# Nanobody mutations against a bacterial DNA-deoxyinosine glycosylase

Target, DNA-deoxyinosine glycosylase: MSTVTGFPPIANRHAIILILGSMPSIKSLQEQQYYAHPRNSFWPILTTLLAGKTDLDYEQRKSLLLENRIALWDVLNTCQRKGSLDSSIRNETTIVNDFNTFFKDYSGIEAVYFNGALAQQEYRKQVLPKLDKKFASIEHQRLPSTSPAMASLTREQKLRQWEVILEYL

Starting nanobody, numbered sequentially along the chain: EVQLVESGGGLVQPGGSLRLSCAASGGNFRLALIGWFRQAPGKEREFVAAIYFITGSTAYADSVKGRFTISADNSKNTAYLQMNSLKPEDTAVYYCAKRRGSTWSDWGQGTLVTVSS

Predicted structure:
């Protein structure tokens, strides 16, 4: 059994929105980059919305988020995996990130956007009940998953739904 | 912060056309969603049209569909409202605003459109 640990956030004190996934994929962990799978539409969507082009390397992508007051993180801090299956004892092995400390440190955040349903579900289940009431005004909304496994929407349809993040910028 | 300034209003005969401009300036901003609203005397402000600057996605009130066209020029940070086939009921002060989260903000001062023979 091995422990899987998520990434630190990409954030600075000017952030106004936070985008949350659930946990990095195996490909992202191998590359040590958020959303590294070449068929994941996260970066194509974000770079189109923020820069009008998609030919940015990872360091440029991170800078683009920071310059546009966007923080990026995941809901889960750690989980444990046994072999190649992830369905064994999941609930007892998941630990969420400390969002009370995060929102205190990044106090300008007004909205959270979930990349997919699992991120939203884990946040509602494990984060919201423990969240300090002074953060109750932070809005949150689910967006369609950028995973290639999300086949019910085209990339253009996902782009149009992801446009809402621009409303805070 | 963003400052929005409307221009292009005036007096026009029924059936005529006008083009309104909403120019944005100030701050470090990215225009995301800009909307046009109007308020006739004695009535509440109502939605007219909106556009996402980057994607070009648009929305229109039913009362103006087919007659009004919203567009954007990112290089000039300006949204346009082309108003054709104007009717007396289109008479109003027209405002532009920026969407911020769930609300509209950064309202301009307005530009008057009068449609009268």
């Amino acid at each position: 059994m091995s422990t899987v640990t998520g990434f630190p956030p990409i954030a600075n004190r000017h952030a106004i929105i936070l985008i949350l996934g659930s946990m990095p994929s195996i490909k992202s962990l191998q590359e040590q980059q958020y959303y590294a799978h070449p068929r994941n539409s996260f970066w194509p969507i974000l770079t189109t919305l923020l820069a009008g082009k998609t030919d940015l390397d990872y360091e440029q992508r991170k800078s683009l988020l920071l310059e546009n007051r966007i923080a990026l993180w995941d809901v889960l801090n750690t989980c444990q995996r046994k072999g190649s299956l992830d369905s064994s004892i999941r609930n007892e092995t998941t630990i969420v990130n400390d969002f009370n400390t995060f929102f205190k440190d990044y106090s300008g955040i007004e909205a959270v956007y979930f990349n997919g349903a699992l991120a939203q579900q884990e946040y509602r289940k494990q984060v919201l009940p423990k969240l300090d009431k002074k953060f109750a005004s932070i809005e949150h909304q689910r967006l369609p998953s950028t995973s290639p496994a999300m086949a019910s929407l085209t990339r253009e349809q996902k782009l149009r739904q992801w446009e809402v993040i621009l409303e805070y910028l | 912060e963003v400052q929005l300034v409307e221009s292009g209003g005036g007096l026009v005969q029924p059936g005529g056309s006008l083009r309104l401009s909403c120019a944005a300036s100030g701050g470090n901003f990215r225009l995301a969603l800009i909307g046009w609203f109007r308020q006739a005397p004695g009535k509440e402000r109502e939605f007219v049209a909106a556009i996402y600057f980057i994607t070009g996605s648009t929305a229109y009130a039913d009362s103006v569909k087919g007659r009004f066209t919203i567009s954007a020029d990112n290089s000039k940070n300006t949204a346009y409202l082309q108003m054709n086939s104007l009717k007396p009921e289109d008479t109003a002060v027209y405002y532009c605003a920026k969407r911020r989260g769930s609300t509209w903000s950064d309202w301009g001062q307005g530009t008057l459109v009068t449609v009268s023979s």

All structures and binding effects described here are computed, and none has been measured.

## CDR2 and its neighbouring loops

Step 1 applies N28->D in CDR1, Y52->H in CDR2 and G101->D in CDR3 to the starting nanobody, which serves as the template, the best design so far. The variant comes out behind in the prediction. It gains acidic side chains and trades a tyrosine for a smaller ring, but neither it nor the template can be placed reliably on the target, so no contact explains the result. The mutations are dropped.

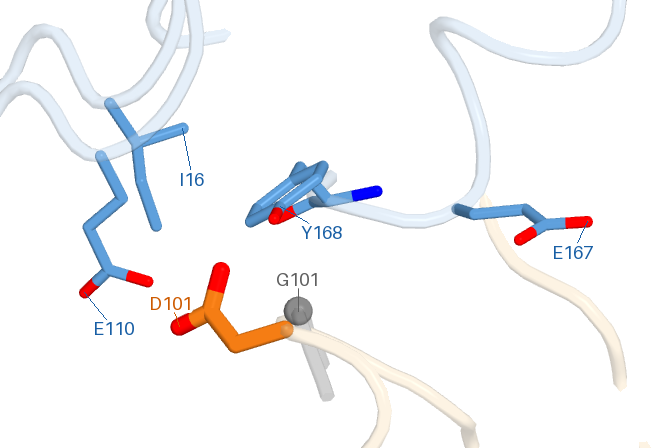
G101->D near target I16, E110, E167 and Y168, with the template laid onto the variant's pose, the old side chain in gray, the new one in orange and target residues in blue. In every panel, a dashed line is a polar contact in that particular model; the text goes by what most predictions agree on, which may be fewer bonds.

Step 2 combines Y52->K and S57->R in CDR2 with K98->Q in CDR3, and predicted binding is reduced. CDR2 becomes more positive while the base of CDR3 loses a charge. The binding mode remains uncertain, and the template is kept.

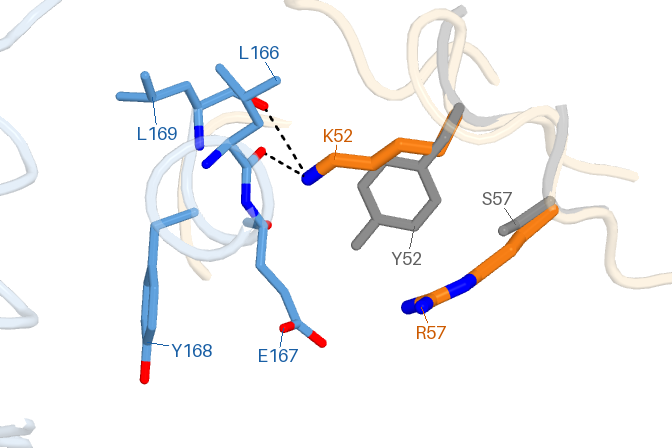
Y52->K and S57->R with target L166, E167, Y168 and L169, the template laid onto the variant's pose.

In step 3, L33->M in CDR1 and S57->D in CDR2 are together predicted to impair binding. Methionine keeps position 33 hydrophobic, while aspartate gives position 57 the opposite charge to that of step 2. Neither variant settles on the target, so the two say little about which charge suits this position. The template stays.

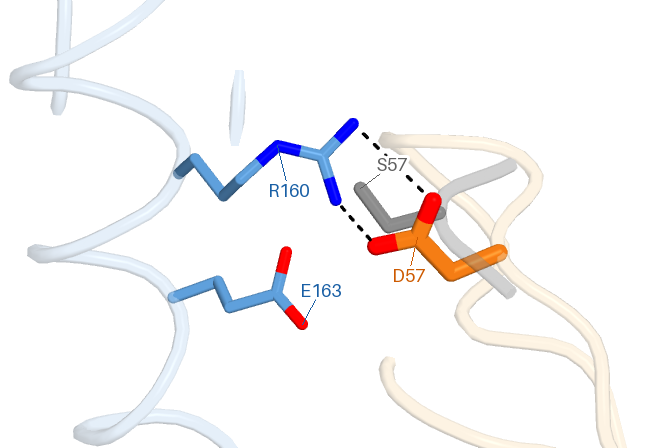
S57->D shown with target R160 and E163.

Step 4 pairs T55->H in CDR2 with R99->N in CDR3, for a predicted loss. A small hydroxyl side chain becomes a ring, and a long cation becomes a short neutral amide. With no dependable pose, the cause is unknown, and neither mutation is retained.

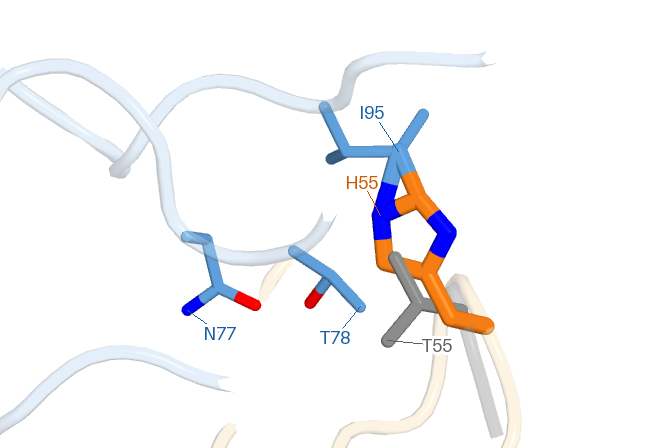
T55->H with target N77, T78 and I95, the template laid onto the variant's pose.

Step 5 introduces Y52->E in CDR2 along with K98->M and S102->H in CDR3. It comes out behind in the prediction, still without a defined binding mode, and is discarded. Histidine, lysine and glutamate have now each replaced binder Y52 in a poorer variant. This hints that the tyrosine is useful, although other mutations accompany it each time.

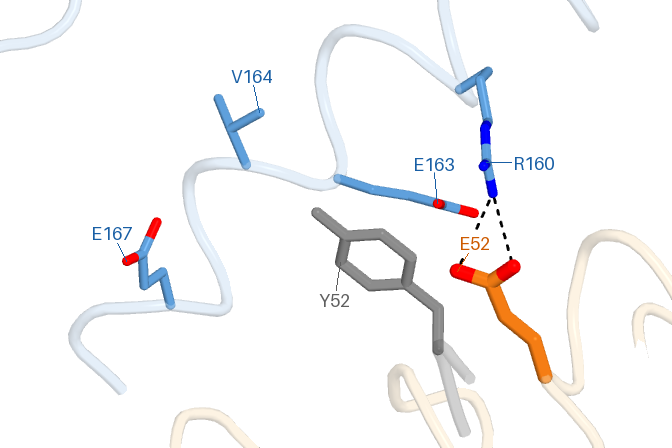
Y52->E shown with target R160, E163, V164 and E167.

## The middle of CDR3

With R30->F in CDR1, S57->R in CDR2 and G101->L in CDR3, step 6 is predicted to impair binding. All three side chains are bulky, and the leucine removes the backbone freedom of a glycine. The model remains too uncertain to show whether either property matters, and the template stands.

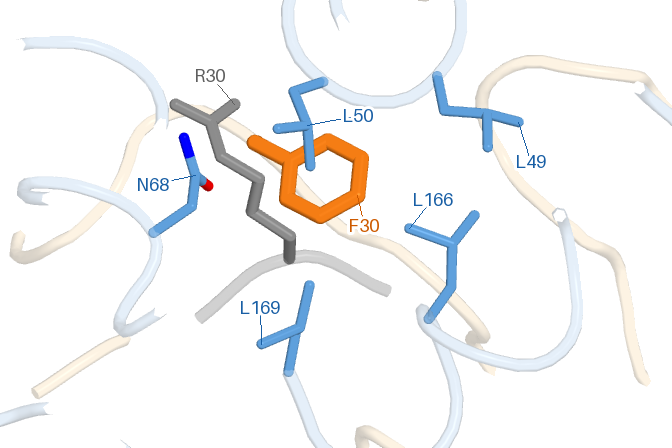
R30->F shown with target L49, L50, N68, L166 and L169.

Step 7 makes G101->L and S102->L in CDR3, and predicted binding is essentially unchanged. The added hydrophobic surface yields no reliable pose, and the template is kept. Since G101->L carries no evident cost here, the loss in step 6 may owe more to the mutations at 30 and 57.

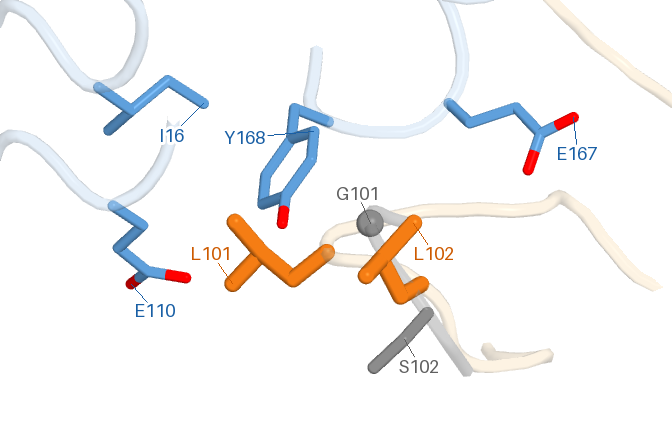
G101->L and S102->L with target I16, E110, E167 and Y168, the template laid onto the variant's pose.

Step 8 brings together R30->I in CDR1, Y52->R in CDR2 and G101->R in CDR3, giving a predicted loss. One arginine is removed and two are added elsewhere, yet the nanobody still finds no clear site. The starting sequence remains the template.

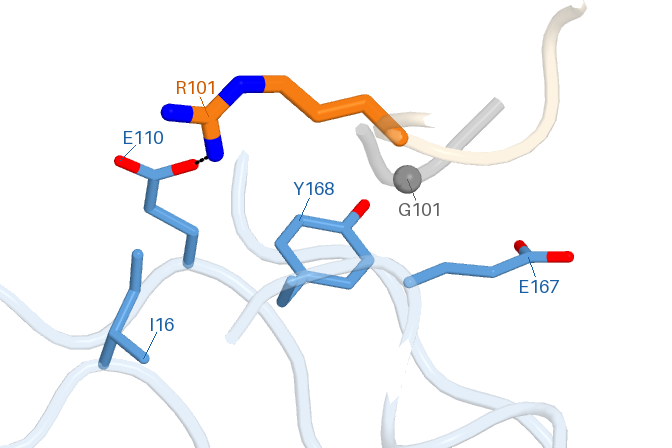
G101->R shown with target I16, E110, E167 and Y168.

## CDR2 and position 99 of CDR3

Step 9 combines L33->K in CDR1, I54->V in CDR2 and R99->Y in CDR3, and predicted binding is improved. The nanobody now takes up a defined pose on a largely helical patch of the target, centred on E167.

Binder K33 lies against target E167 and forms a salt bridge with it, which leucine could not do. Binder Y99 rests against the same glutamate, while V54 only grazes target T48, L49 and L166. Unchanged residues also take part. Binder Y52 lies across target E163 and E167 and hydrogen-bonds to the latter, and G101 makes a backbone-to-backbone hydrogen bond with E167. Binder R30 hydrogen-bonds to the backbone of target L49 and L50, and R100 pairs with target E110.

The new charge pair at position 33 is a plausible source of the gain, though no variant tests it alone. All three mutations pass into the new template.

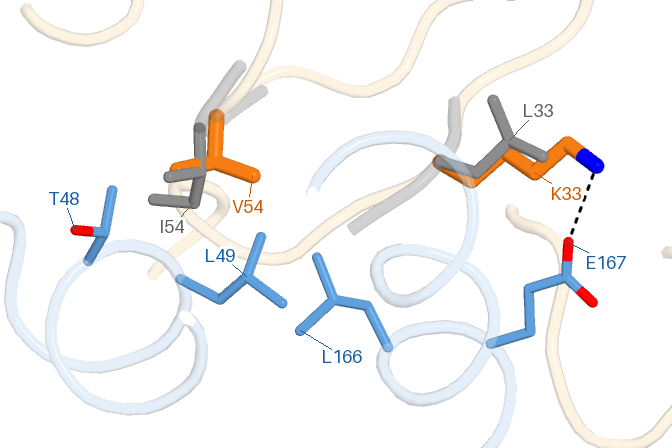
I54->V and L33->K shown with target T48, L49, L166 and E167.

Step 10 places Y52->P and V54->P in CDR2 and Y99->G in CDR3. The result is a large predicted loss, and the defined pose disappears. Proline at 52 can reproduce neither the tyrosine's broad contact with target E163 and E167 nor its hydrogen bond, and glycine at 99 has no side chain to set against E167. Valine 54 had little contact to lose, but two prolines so close together may distort the loop. The step 9 template is kept.

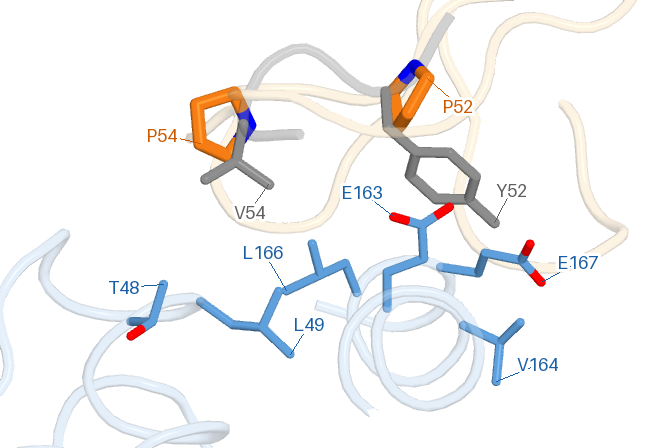
Y52->P and V54->P with target T48, L49, E163, V164, L166 and E167, the variant laid onto the template's pose.

In step 11, Y52->S in CDR2 joins Y99->V and G101->R in CDR3, and the variant comes out far behind in the prediction. It can no longer be placed with confidence and is set aside. In the template, all three positions contact target E167. Serine keeps a hydroxyl but lacks the reach of tyrosine, and valine offers less surface than the ring it replaces. Arginine might seem a good match for an acidic site, but position 101 binds through its backbone, which may depend on a shape that glycine adopts easily. Any of these could contribute.

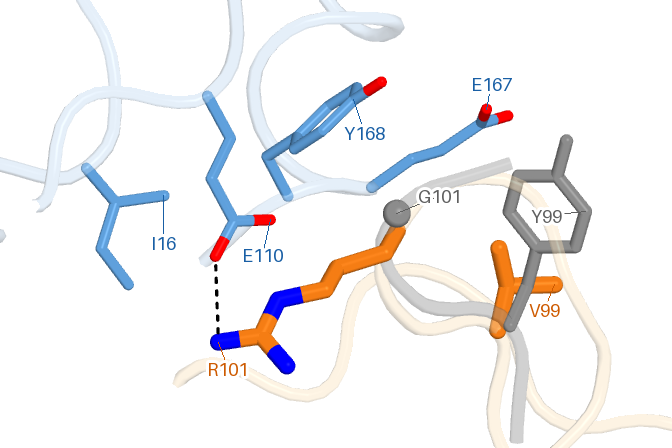
G101->R and Y99->V shown with target I16, E110, E167 and Y168.

## CDR3 and the loops beside it

Step 12 restores the starting residue in CDR2 with V54->I and adds K98->D and S102->R in CDR3. Predicted binding is reduced, although several new contacts appear in a shifted pose.

Binder I54 sits firmly against target T48, where valine made only light contact. Binder R102 forms a salt bridge with target E110, makes a backbone hydrogen bond with E167 and lies against Y168, which serine had merely brushed. Binder D98 has no lasting contact, whereas lysine had just reached target L169. Elsewhere, binder T55 meets target L159, G101 gains a backbone hydrogen bond with L169, and R30 hydrogen-bonds to N68.

In exchange, binder R30 gives up its hydrogen bonds to the backbone of target L49 and L50, and K33 no longer lies closely against E167. These contacts may be worth more than the ones gained, or the aspartate may sit poorly near an acidic patch. The template does not change.

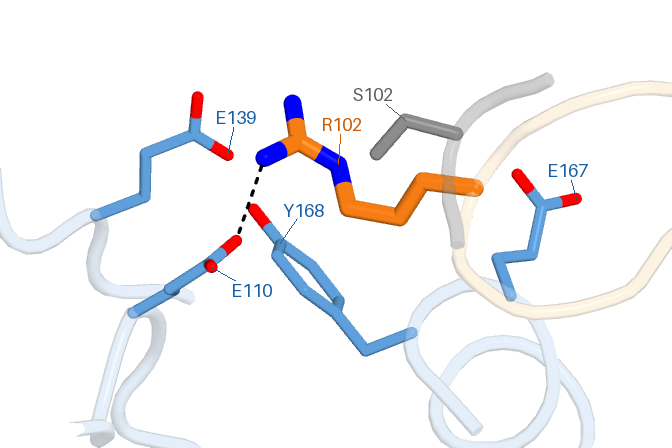
S102->R with target E110, E139, E167 and Y168, the template laid onto the variant's pose.

Step 13 changes adjacent CDR2 residues, Y52->R and F53->W, and is predicted to impair binding. The pose becomes uncertain, and both mutations are dropped. Binder F53 has no persistent target contact, so the likelier cause is the loss of Y52 from target E163 and E167, though tryptophan could also disturb the loop. Arginine complements the charge of those glutamates, but its flexible chain may be a poor substitute for a flat ring with a well-placed hydroxyl.

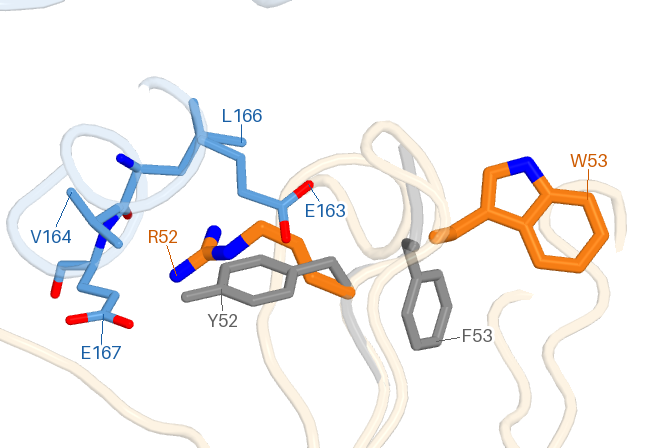
Y52->R and F53->W with target E163, V164, L166 and E167, the variant laid onto the template's pose.

Step 14 makes two CDR3 mutations, Y99->R and S105->G, and yields a large predicted gain. Binder R99 keeps the close contact that tyrosine had with target E167 and adds a salt bridge, so that K33 and R99 both pair with this glutamate. Position 105 makes no stable target contact as either serine or glycine. The salt bridge between binder R100 and target E110 is lost, which suggests that it is dispensable.

The added charge pair is the most direct explanation, but the glycine may also help by changing the shape of CDR3. Arginine is the starting residue at 99, and the starting nanobody has no defined pose, so its value appears to depend on the other mutations. This variant becomes the template.

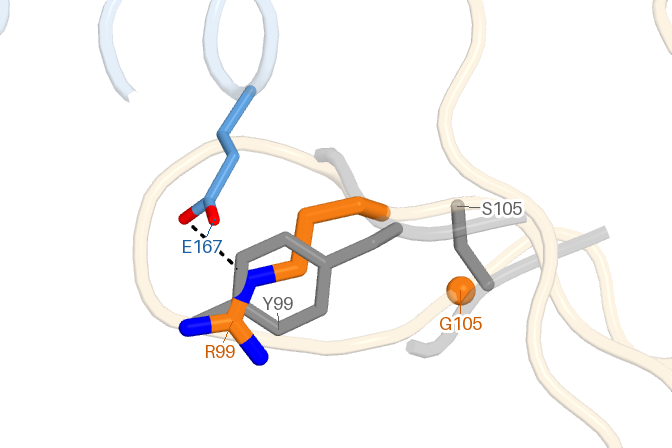
Y99->R and S105->G shown with target E167.

Step 15 combines R30->F in CDR1 with K98->V in CDR3. Predicted binding is sharply reduced, and no reliable pose remains. In the template, binder R30 hydrogen-bonds to the backbone of target L50 and lies against A51, whereas K98 only skims target L169. A phenylalanine side chain cannot donate that hydrogen bond, so CDR1 may lose its anchor. Valine at 98 could also alter the base of CDR3, and both mutations remove a positive charge. Neither is retained.

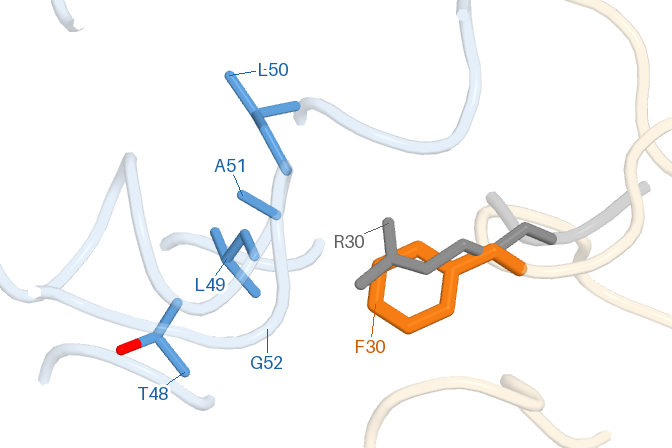
R30->F shown with target T48, L49, L50, A51 and G52.

## The interface as a whole

The best design is the step 14 variant: EVQLVESGGGLVQPGGSLRLSCAASGGNFRLAKIGWFRQAPGKEREFVAAIYFVTGSTAYADSVKGRFTISADNSKNTAYLQMNSLKPEDTAVYYCAKRRGSTWGDWGQGTLVTVSS

It differs from the starting nanobody by L33->K, I54->V and S105->G, with position 99 back to arginine. It comes out far ahead of the start in the prediction, although the modelled interface is only moderately certain.

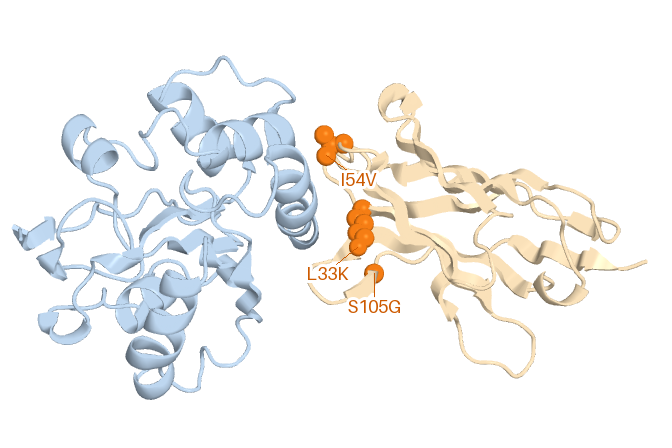
The final complex, with the target in pale blue, the binder in pale orange and the side chains that differ from the start as orange spheres.

The predictions favor a binder that surrounds target E167. Long cationic side chains at binder 33 and 99 form salt bridges with it, and glycine at 101 supplies a backbone hydrogen bond. Tyrosine at 52 hydrogen-bonds to E167 while covering target E163 and L166. Every variant lacking this tyrosine fares worse, though it is never replaced alone.

Beside this core, the model has small hydroxyl side chains at binder 55 and 57 hydrogen-bonding to target E163, with S57 also reaching R160. Hydrophobic binder L31 rests on target L50 and L166, and the long hydrogen-bond donor R30 holds the backbone of L50. Valine at 54 and glycine at 105 belong to the favored combination, but their separate contributions are unresolved.

The predictions disfavor combinations that replace Y52, put prolines in CDR2, shorten the side chain at 99 or make position 30 hydrophobic. They also give no support to adding positive charge indiscriminately, or to gaining peripheral contacts at the expense of those made by binder R30 and K33.